Side-chain changes in an antibody Fv modelled against ribosomal protein bL33

The surface this antibody Fv covers is a patch of strands and adjoining loops on bL33, a protein of the bacterial large ribosomal subunit. Aromatic rings and prolines lie there among threonines, lysines and an arginine.

Target sequence: MAVSPREKIMLQSTGKTKAGKPTGTFYTTYKNKRNTTDKLNIKKFDPRAWNSETSKCGMHVLFKEKKIPK

Starting Fv: VH: EVQLVQSGAEVKKPGSSVKVSCKASGGSFRNSQFSWVRQAPGQGLEWMGAIMVIYDATNYAQKFQGRVTITADESTSTAYMELSSLRSEDTAVYYCARELLSELTGDYWGQGTLVTVSS VL: NFMLTQPHSVSESPGKTVTISCTRSSGSIGDTSVQWYQQRPGSAPTTVIYEDSERPSGVPDRFSGSIDSSSNSASLTISGLKTEDEADYYCQSKDFSYGVDVFGGGTKLTVL

Modelled complex:
Amino acid sequence: MAVSPREKIMLQSTGKTKAGKPTGTFYTTYKNKRNTTDKLNIKKFDPRAWNSETSKCGMHVLFKEKKIPK
Amino acid sequence: EVQLVQSGAEVKKPGSSVKVSCKASGGSFRNSQFSWVRQAPGQGLEWMGAIMVIYDATNYAQKFQGRVTITADESTSTAYMELSSLRSEDTAVYYCARELLSELTGDYWGQGTLVTVSS
Amino acid sequence: NFMLTQPHSVSESPGKTVTISCTRSSGSIGDTSVQWYQQRPGSAPTTVIYEDSERPSGVPDRFSGSIDSSSNSASLTISGLKTEDEADYYCQSKDFSYGVDVFGGGTKLTVL
């Protein structure tokens, strides 16, 4: 049985709280390391991210790939 | 009003599993993070793990990796924590804590569930 | 992982002011939000400070939180101490490297 060369990664929000601090919102997912050597950057909803236009928490922001420490 | 009501106290044998529930009312269940924190007799608070409901995203403290499973059921507005392979040192009060992710209100805590592991 | 270190116990008289420290062992205390929880004997914790210095509704303004970057610490300050403030107090922050929460060891406040 062939084992998929998938790597568990963390996607961490670039969103900021009202105070300007990182929200810390993240999720984990898998990527195929052989097919994707560049780090993932995707837009997703961060419910903690301060949206100054609406004066409410919650907006779509860029999530960036990070390694999961051992 | 935000309330978290946990399941009742349990007495368990070593090697068994326990599943504690945390029923939430008020606020958006989907827009919440639920954390599980335990407290052994006379000891401090120990974080076990959390779930962000909207993404079904879990993370666990390294100490509990492989023994803990945290889940959430939107249809019943209930979060769960299951701890397997119980030992006597797992005797503790288990708390759920809730962050309303889009609200600046701080965390809300359940009343706690005593789990006693004895032979 | 970093650690959050609190004094084991502090005490002060009614009407006075006490400060409980929470020192981060590595990385900057200012990198993440700091929460403070009060736990009275036999009760579940309750939030007294979130986002470093914000008070939830119903928490009196004699409770305040602050950050000191030079000592890499957070502080909970309780002025006008009352006997009902006698409790254990815990600080908490996030470790972004591991995506986990870190609690301080707790401080027992005695009001004499």
């Amino acid at each position: 049985m062939a084992v998929s060369p998938r790597e568990k990664i963390m996607l961490q929000s670039t969103g900021k709280t009202k105070a300007g601090k990182p929200t810390g919102t993240f999720y984990t997912t898998y990527k195929n390391k052989r097919n994707t050597t560049d780090k993932l950057n995707i837009k997703k909803f961060d419910p903690r991210a301060w949206n100054s236009e609406t004066s409410k928490c919650g907006m779509h922001v860029l999530f960036k790939e990070k390694k999961i420490p051992k | 009003e935000v309330q978290l009501v946990q399941s009742g106290a349990e007495v368990k044998k070593p090697g068994s599993s326990v599943k504690v529930s945390c029923k939430a009312s008020g606020g958006s269940f989907r827009n919440s993070q639920f954390s599980w924190v335990r407290q052994a007799p006379g000891q401090g608070l120990e974080w076990m793990g959390a779930i962000m409901v909207i993404y079904d995203a879990t993370n666990y403290a390294q100490k509990f990796q492989g023994r803990v499973t945290i889940t959430a059921d939107e249809s019943t507005s209930t979060a769960y924590m299951e701890l397997s392979s119980l030992r006597s040192e797992d005797t503790a009060v288990y708390y759920c804590a809730r962050e309303l992710l889009s609200e600046l209100t701080g965390d809300y805590w359940g009343q706690g569930t005593l789990v006693t592991v004895s032979s | 992982n970093f650690m959050l270190t609190q004094p084991h116990s502090v005490s002060e008289s009614p009407g006075k002011t006490v400060t409980i420290s929470c020192t981060r062992s590595s990385g900057s205390i200012g990198d993440t939000s700091v929460q403070w929880y009060q736990q009275r004997p036999g009760s579940a914790p309750t939030t007294v400070i979130y986002e470093d210095s914000e008070r939830p509704s119903g928490v009196p303004d004699r409770f305040s939180g602050s950050i000191d970057s030079s000592s890499n610490s957070a502080s909970l300050t309780i002025s006008g101490l009352k006997t009902e403030d006698e409790a254990d107090y815990y600080c908490q922050s996030k470790d972004f490297s591991y995506g986990v929460d870190v609690f301080g060891g707790g401080t027992k406040l005695t009001v004499l």

Every structure and outcome here is a computational prediction, untested by experiment. Binder residues carry H: for the heavy chain or L: for the light chain, and target residues have no prefix. Numbering is sequential along each chain. Each candidate is made from and compared with the working design, the best so far.

1. Q: What does H:S102K, a lysine for a serine in CDR-H3, do to the starting design? A: It is disfavored by the calculation. The serine hydrogen-bonds to the backbone of P47 and rests against C57. With lysine, the complex cannot be modelled reliably. A charge may be unwelcome beside these largely nonpolar neighbours, though that is only an inference.

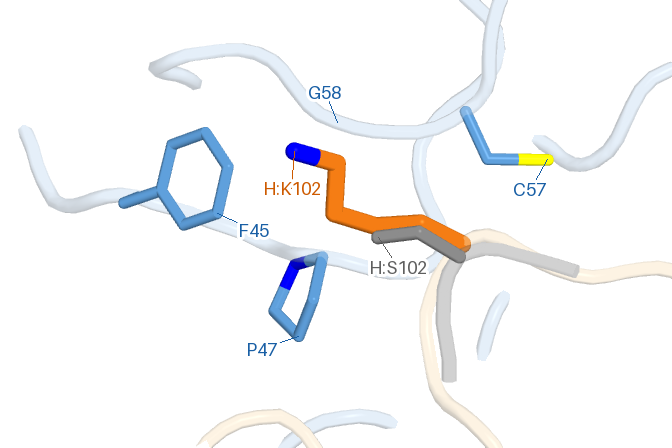
H:S102K is laid onto the earlier pose near F45, P47 and C57, with the old side chain gray, the new one orange and target residues blue. Dashes in these pictures mark polar contacts in a single prediction; the description keeps to bonds found in a majority of the models.

2. Q: How does L:D31W fare in CDR-L1? A: This change is expected to hurt. The aspartate only grazes P22, and the tryptophan variant has no dependable placement on the target. So faint a contact does not explain the result, which could reflect either added bulk or lost negative charge.

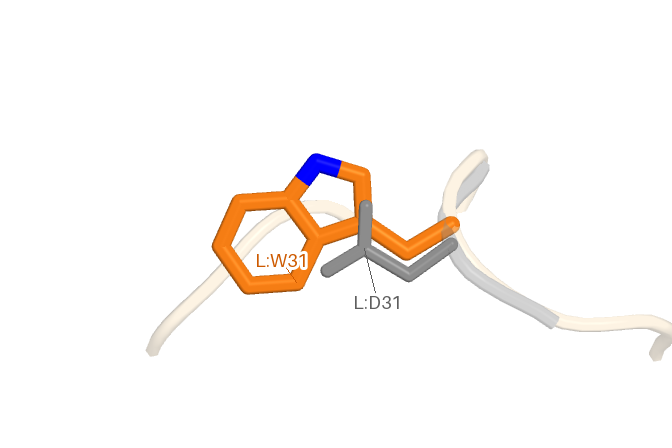
L:D31W is shown with no target residue close enough to draw.

3. Q: What if CDR-L2 takes L:E51L? A: The outcome is computed to be unfavorable. The glutamate makes marginal contact with T17, and the leucine leaves the binding geometry uncertain. Because this target loop is rich in lysine, an acid may contribute through longer-range attraction even without a salt bridge.

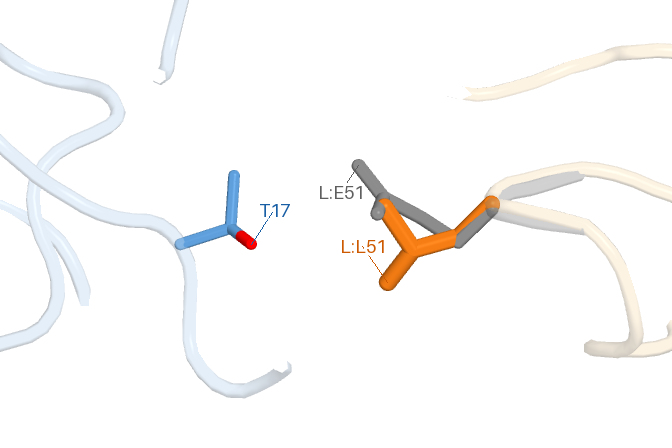
L:E51L is overlaid on the earlier pose beside T17.

4. Q: What follows from H:S102M in CDR-H3? A: It is favored by the calculation and enters the working design. The serine's hydrogen bond to the P47 backbone goes, while methionine lies against F45, P47 and C57. Lysine is also long and flexible, so the advantage probably comes from covering this patch with a nonpolar chain.

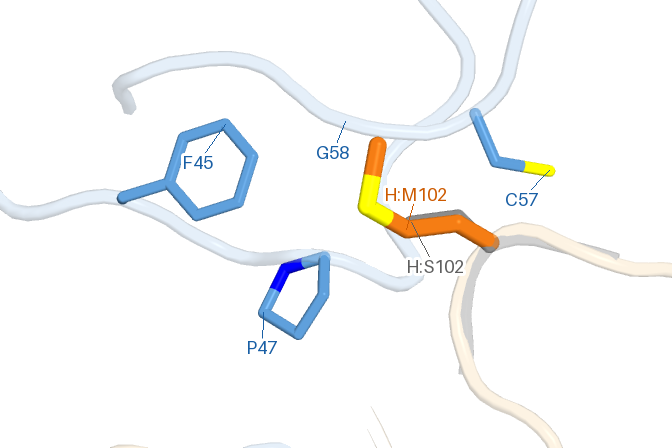
H:S102M appears with F45, P47, C57 and G58.

5. Q: How is L:G99L received in CDR-L3? A: It is predicted to be beneficial and is carried forward. Glycine scarcely reaches M10 and F26, whereas leucine settles against both and against P69, which L:Y98 stops contacting. Filling this hydrophobic space appears to be worth the loss of glycine's flexibility.

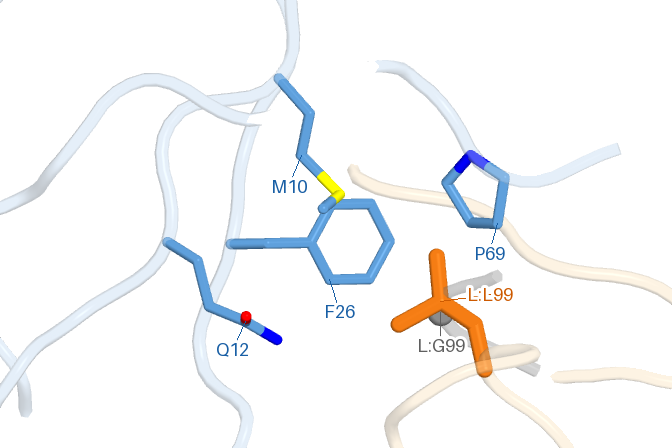
L:G99L is shown among M10, Q12, F26 and P69.

6. Q: What comes of L:D52R in CDR-L2? A: The calculation strongly disfavors it. The aspartate forms a salt bridge with K21, and no trustworthy arrangement emerges with arginine. Reversing the charge removes that pairing and would bring positive groups together, a likely reason for the large penalty.

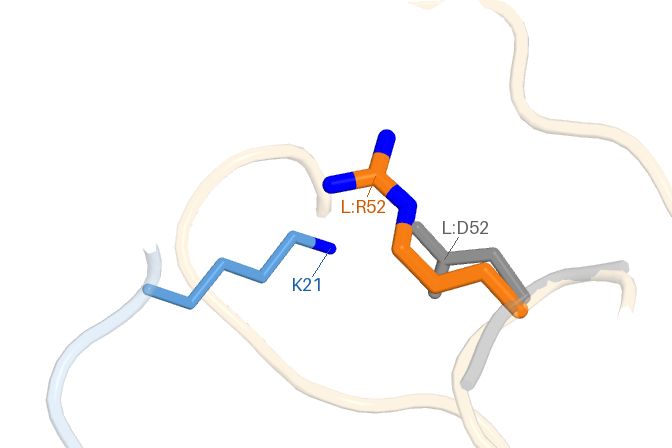
L:D52R is superimposed on the earlier pose next to K21.

7. Q: In CDR-H2, what is the effect of H:Y55D? A: It is predicted to be deleterious. The tyrosine lies across T25, Y27 and K44 and hydrogen-bonds to the F45 backbone, while aspartate merely brushes Y27 and T28. H:M52 also loses T25. A new backbone hydrogen bond between H:M102 and P47 apparently cannot make up for the missing ring.

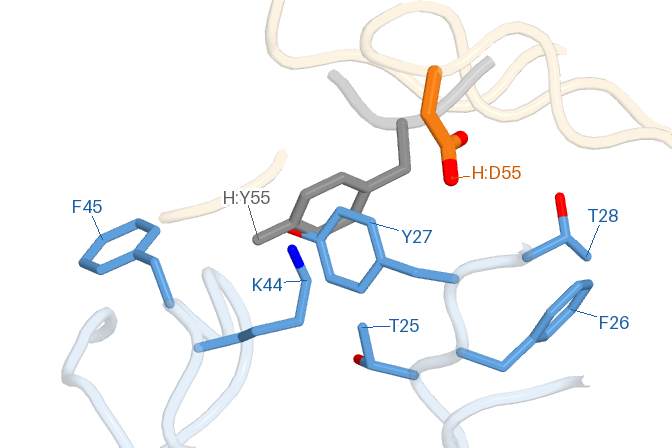
H:Y55D is drawn with T25, Y27, T28, K44 and F45.

8. Q: What about H:Y55R/L:D31E, in CDR-H2 and CDR-L1? A: The pair is computed to be unfavorable. Arginine retains the Y27 contact and a hydrogen bond to the F45 backbone but gives up T25 and K44, and H:M102 gains its backbone bond to P47. Either acid at L:31 only skims K21 and P22. Lost tyrosine packing is the more visible explanation, although the changes are not separated.

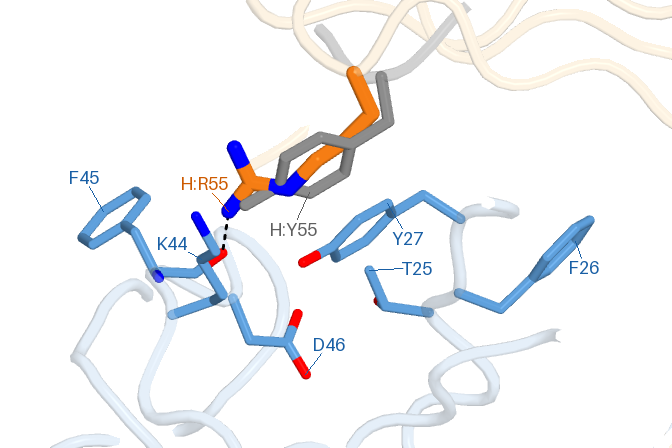
H:Y55R appears near T25, Y27, K44 and F45.

9. Q: Where does L:S33D in CDR-L1 leave the design? A: It is expected to hurt greatly. The serine is in slight contact with K21, and the aspartate variant cannot be placed with confidence, so the contacts leave the cause open. A nearby lysine is evidently no guarantee that an acid will fit, since carboxylates also need room and solvation.

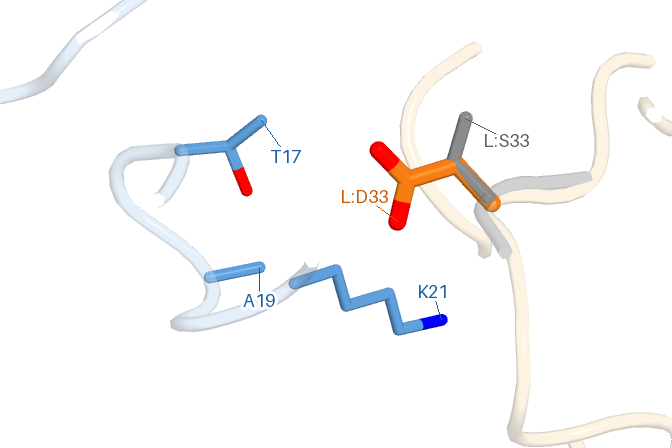
L:S33D is set onto the earlier pose with T17, A19 and K21.

10. Q: How does CDR-H2 respond to H:M52L/H:I54N? A: The combination is strongly disfavored by the calculation. Methionine sits against T25, while leucine only grazes T25, F26 and R48. Isoleucine lightly touches F45, and asparagine finds no lasting partner. H:M102 gains the backbone bond to P47 and L:K94 no longer sits near the like charge of R48, but looser CDR-H2 packing may outweigh both. Neither change can be blamed alone.

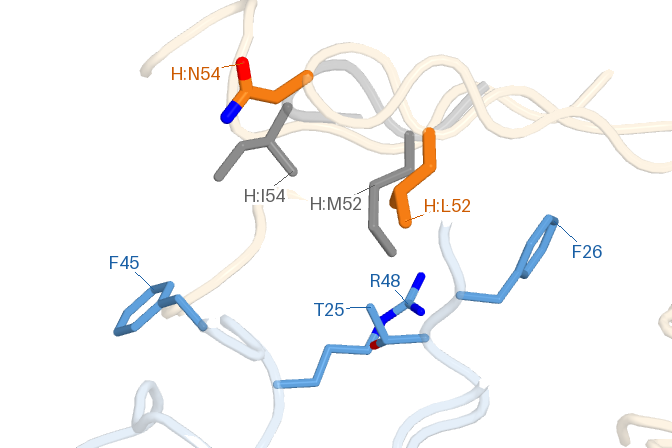
H:M52L/H:I54N is shown with T25, F26, F45 and R48.

11. Q: What happens with H:Y55I/H:N59I, both in CDR-H2? A: The result is computed to be very unfavorable. Isoleucine at H:55 keeps only Y27 of the tyrosine's partners, and at H:59 it meets F26 as asparagine does. Contacts appear between H:M52 and P47, H:M102 and C57, and H:L104 and K18, without rescuing the candidate. A branched aliphatic group may be a poor substitute for a broad ring, though H:N59I could share the cost.

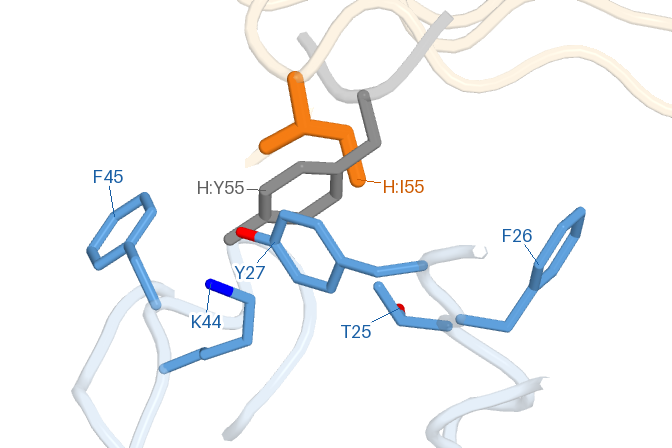
H:Y55I is pictured beside T25, Y27, K44 and F45.

12. Q: How does H:Y55Q/L:F96L, in CDR-H2 and CDR-L3, compare? A: It is predicted to be highly deleterious. Glutamine touches and hydrogen-bonds to Y27 but loses T25, K44 and F45. The phenylalanine at L:96 covers P22, T23 and G24, while leucine reaches only P22. Elsewhere, H:L104 meets W50, and hydrogen bonds link H:M102 to P47 and L:E51 to T17. The combined loss of flat aromatic surface probably counts for more.

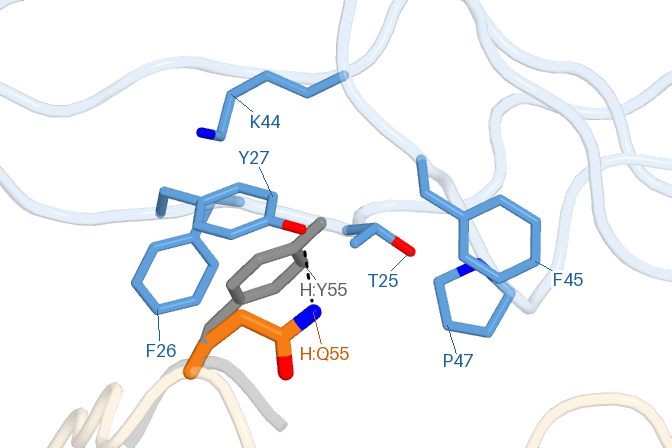
H:Y55Q is drawn among T25, Y27, K44 and F45.

13. Q: What is the verdict on H:N31Y/H:M52Q, in CDR-H1 and CDR-H2? A: Together they are expected to help, and both join the working design. Asparagine hardly reaches P47, whereas tyrosine rests against F45 and P47, and H:M102 regains C57. Glutamine trades methionine's packing against T25 for light contact with G24, T25, F26 and R48. Aromatic rings pair well with proline and phenylalanine, which offers a plausible reason, but the credit belongs to the pair.

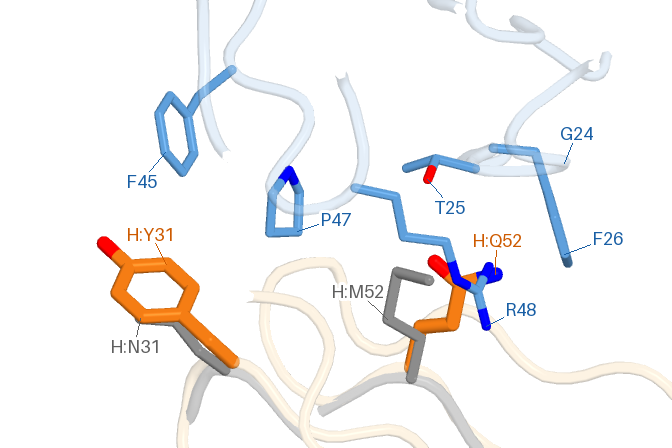
H:N31Y/H:M52Q appears with G24, T25, F26, F45, P47 and R48.

14. Q: What does L:L99K do in CDR-L3? A: It is heavily disfavored by the calculation. Leucine nestles among M10, F26 and P69, and with lysine the model settles on no reliable complex. Burying a charge among these hydrophobic residues would be costly, which fits the earlier preference for leucine over glycine.

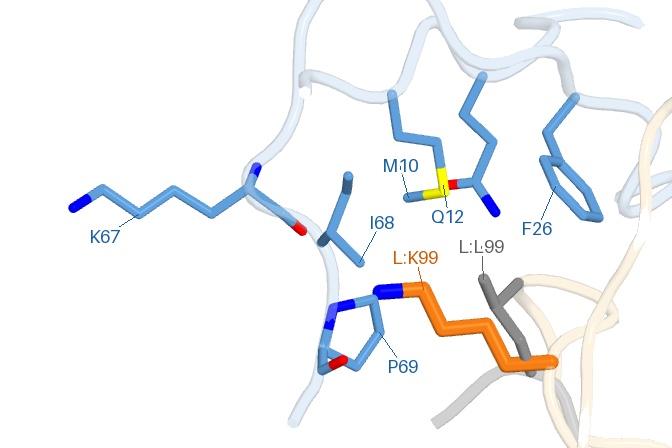
L:L99K is overlaid on the earlier pose near M10, Q12, F26 and P69.

15. Q: What results from H:L101M/L:D31E, in CDR-H3 and CDR-L1? A: This pair is computed to be favorable, and both changes are kept. Methionine contacts P47 and R48 as leucine does, and glutamate stays at the fringe of K21 and P22. The differences lie elsewhere: H:Q52 now rests against F26 and hydrogen-bonds to its backbone, and H:L104 reaches K18. The loops may be seating better, though neither change is tested alone.

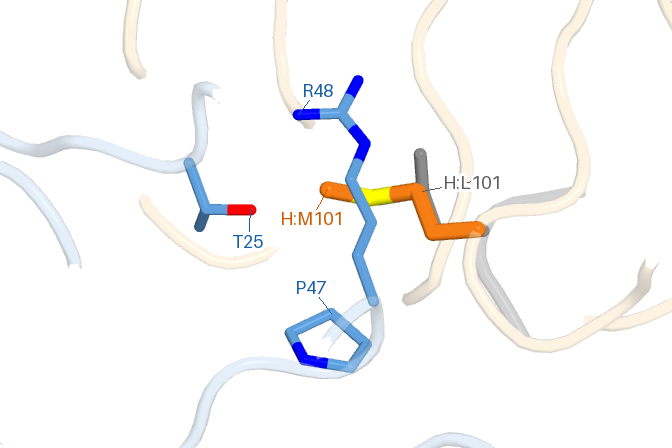
H:L101M is shown beside T25, P47 and R48.

16. Q: How does H:A57W/L:G30D fare in CDR-H2 and CDR-L1? A: It is expected to hurt. Tryptophan contacts F26, as alanine already does, and aspartate remains as peripheral to K21 as glycine. P69, by now back against L:Y98, shifts to L:L99. The larger side chains find no new partners, but the contacts do not reveal the source of the penalty.

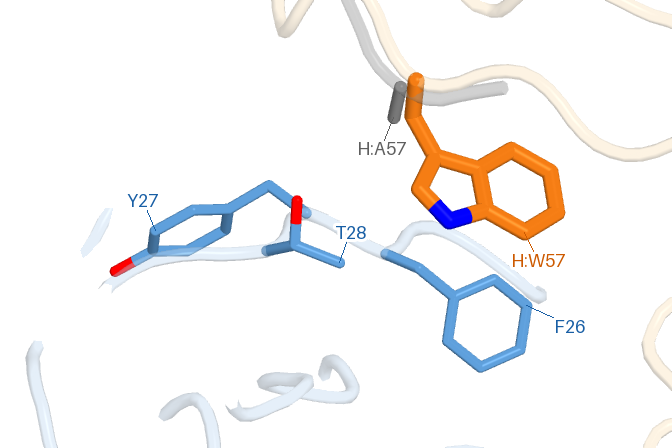
H:A57W is pictured with F26, Y27 and T28.

17. Q: What if CDR-H2 and CDR-H3 take H:Y55F/H:M102S? A: The pair is predicted to be roughly neutral, so the working design stands. Phenylalanine keeps T25, Y27 and K44 and adds F63, but loses the hydrogen bond to F45. Serine exchanges methionine's nonpolar contacts for a bond to the P47 backbone. H:Q52 loses a hydrogen bond to the G24 backbone, and P69 passes from L:Y98 to L:L99. Since methionine outranks serine in candidate 4, phenylalanine may be offsetting a loss, suggesting that the ring at H:55 matters more than its hydroxyl.

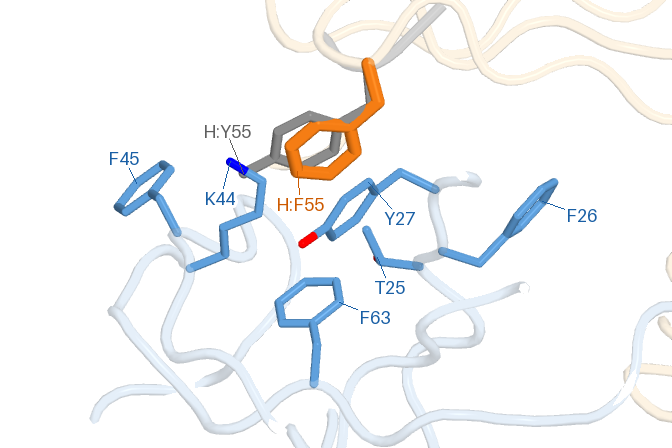
H:Y55F appears with T25, Y27, K44, F45 and F63.

18. Q: What is the effect of H:M101W in CDR-H3? A: The calculation disfavors it. Tryptophan keeps methionine's contacts with P47 and R48 and adds T25. However, H:M102 loses F45, H:L104 loses K18, and P69 again moves from L:Y98 to L:L99. The rigid ring seems to gain its extra contact at the expense of the rest of the loop.

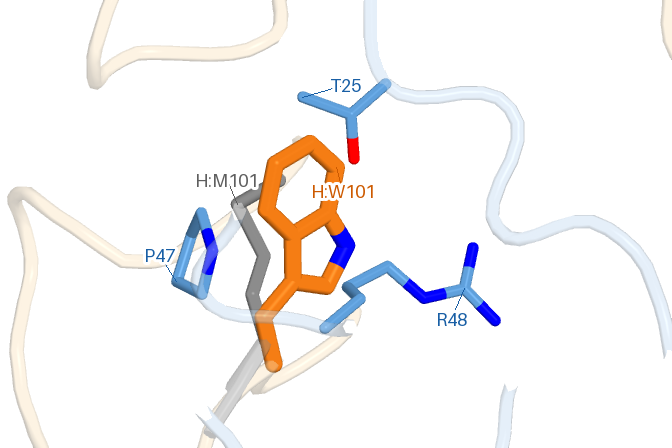
H:M101W is drawn next to T25, P47 and R48.

The best design overall is candidate 15, which carries H:N31Y/H:M52Q/H:L101M/H:S102M/L:D31E/L:G99L. It is computed to be far more favorable than the start, and its interface is modelled with confidence.

Final Fv: VH: EVQLVQSGAEVKKPGSSVKVSCKASGGSFRYSQFSWVRQAPGQGLEWMGAIQVIYDATNYAQKFQGRVTITADESTSTAYMELSSLRSEDTAVYYCARELMMELTGDYWGQGTLVTVSS VL: NFMLTQPHSVSESPGKTVTISCTRSSGSIGETSVQWYQQRPGSAPTTVIYEDSERPSGVPDRFSGSIDSSSNSASLTISGLKTEDEADYYCQSKDFSYLVDVFGGGTKLTVL

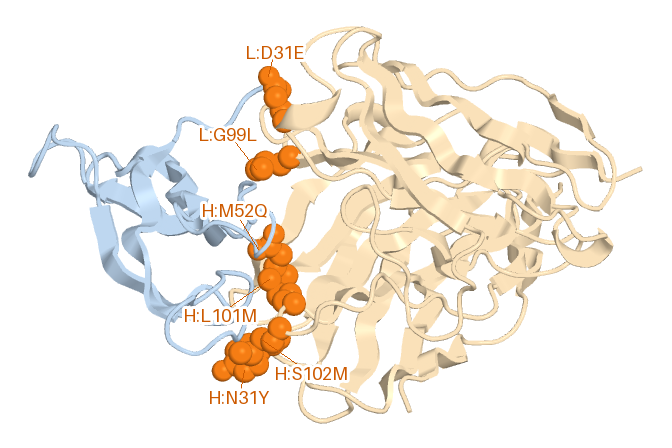
The whole final complex shows the target in pale blue, the binder in pale orange and side chains that differ from the start as orange spheres.

What does this target want from a binder? The predictions favor nonpolar cover over F45, P47 and C57, supplied by methionine at H:102, with H:Y31 alongside as part of a favored pair. They also favor leucine at L:99 against M10 and F26, an aromatic ring at H:55 across T25, Y27 and K44, and probably another at L:96 over P22 to G24.

Among polar contacts, the predictions favor keeping the salt bridge from L:D52 to K21. In the final model, H:Q52 hydrogen-bonds to the G24 and F26 backbone, while H:E99 and H:Q33, neither of them varied, hold R48.

They disfavor lysine at H:102 or L:99, nonaromatic replacements at H:55, and tryptophan at H:101, where a slimmer nonpolar chain fits. Near the target's K21 loop, they favor retaining the acids at L:31, L:51 and L:52 while avoiding an extra one at L:33.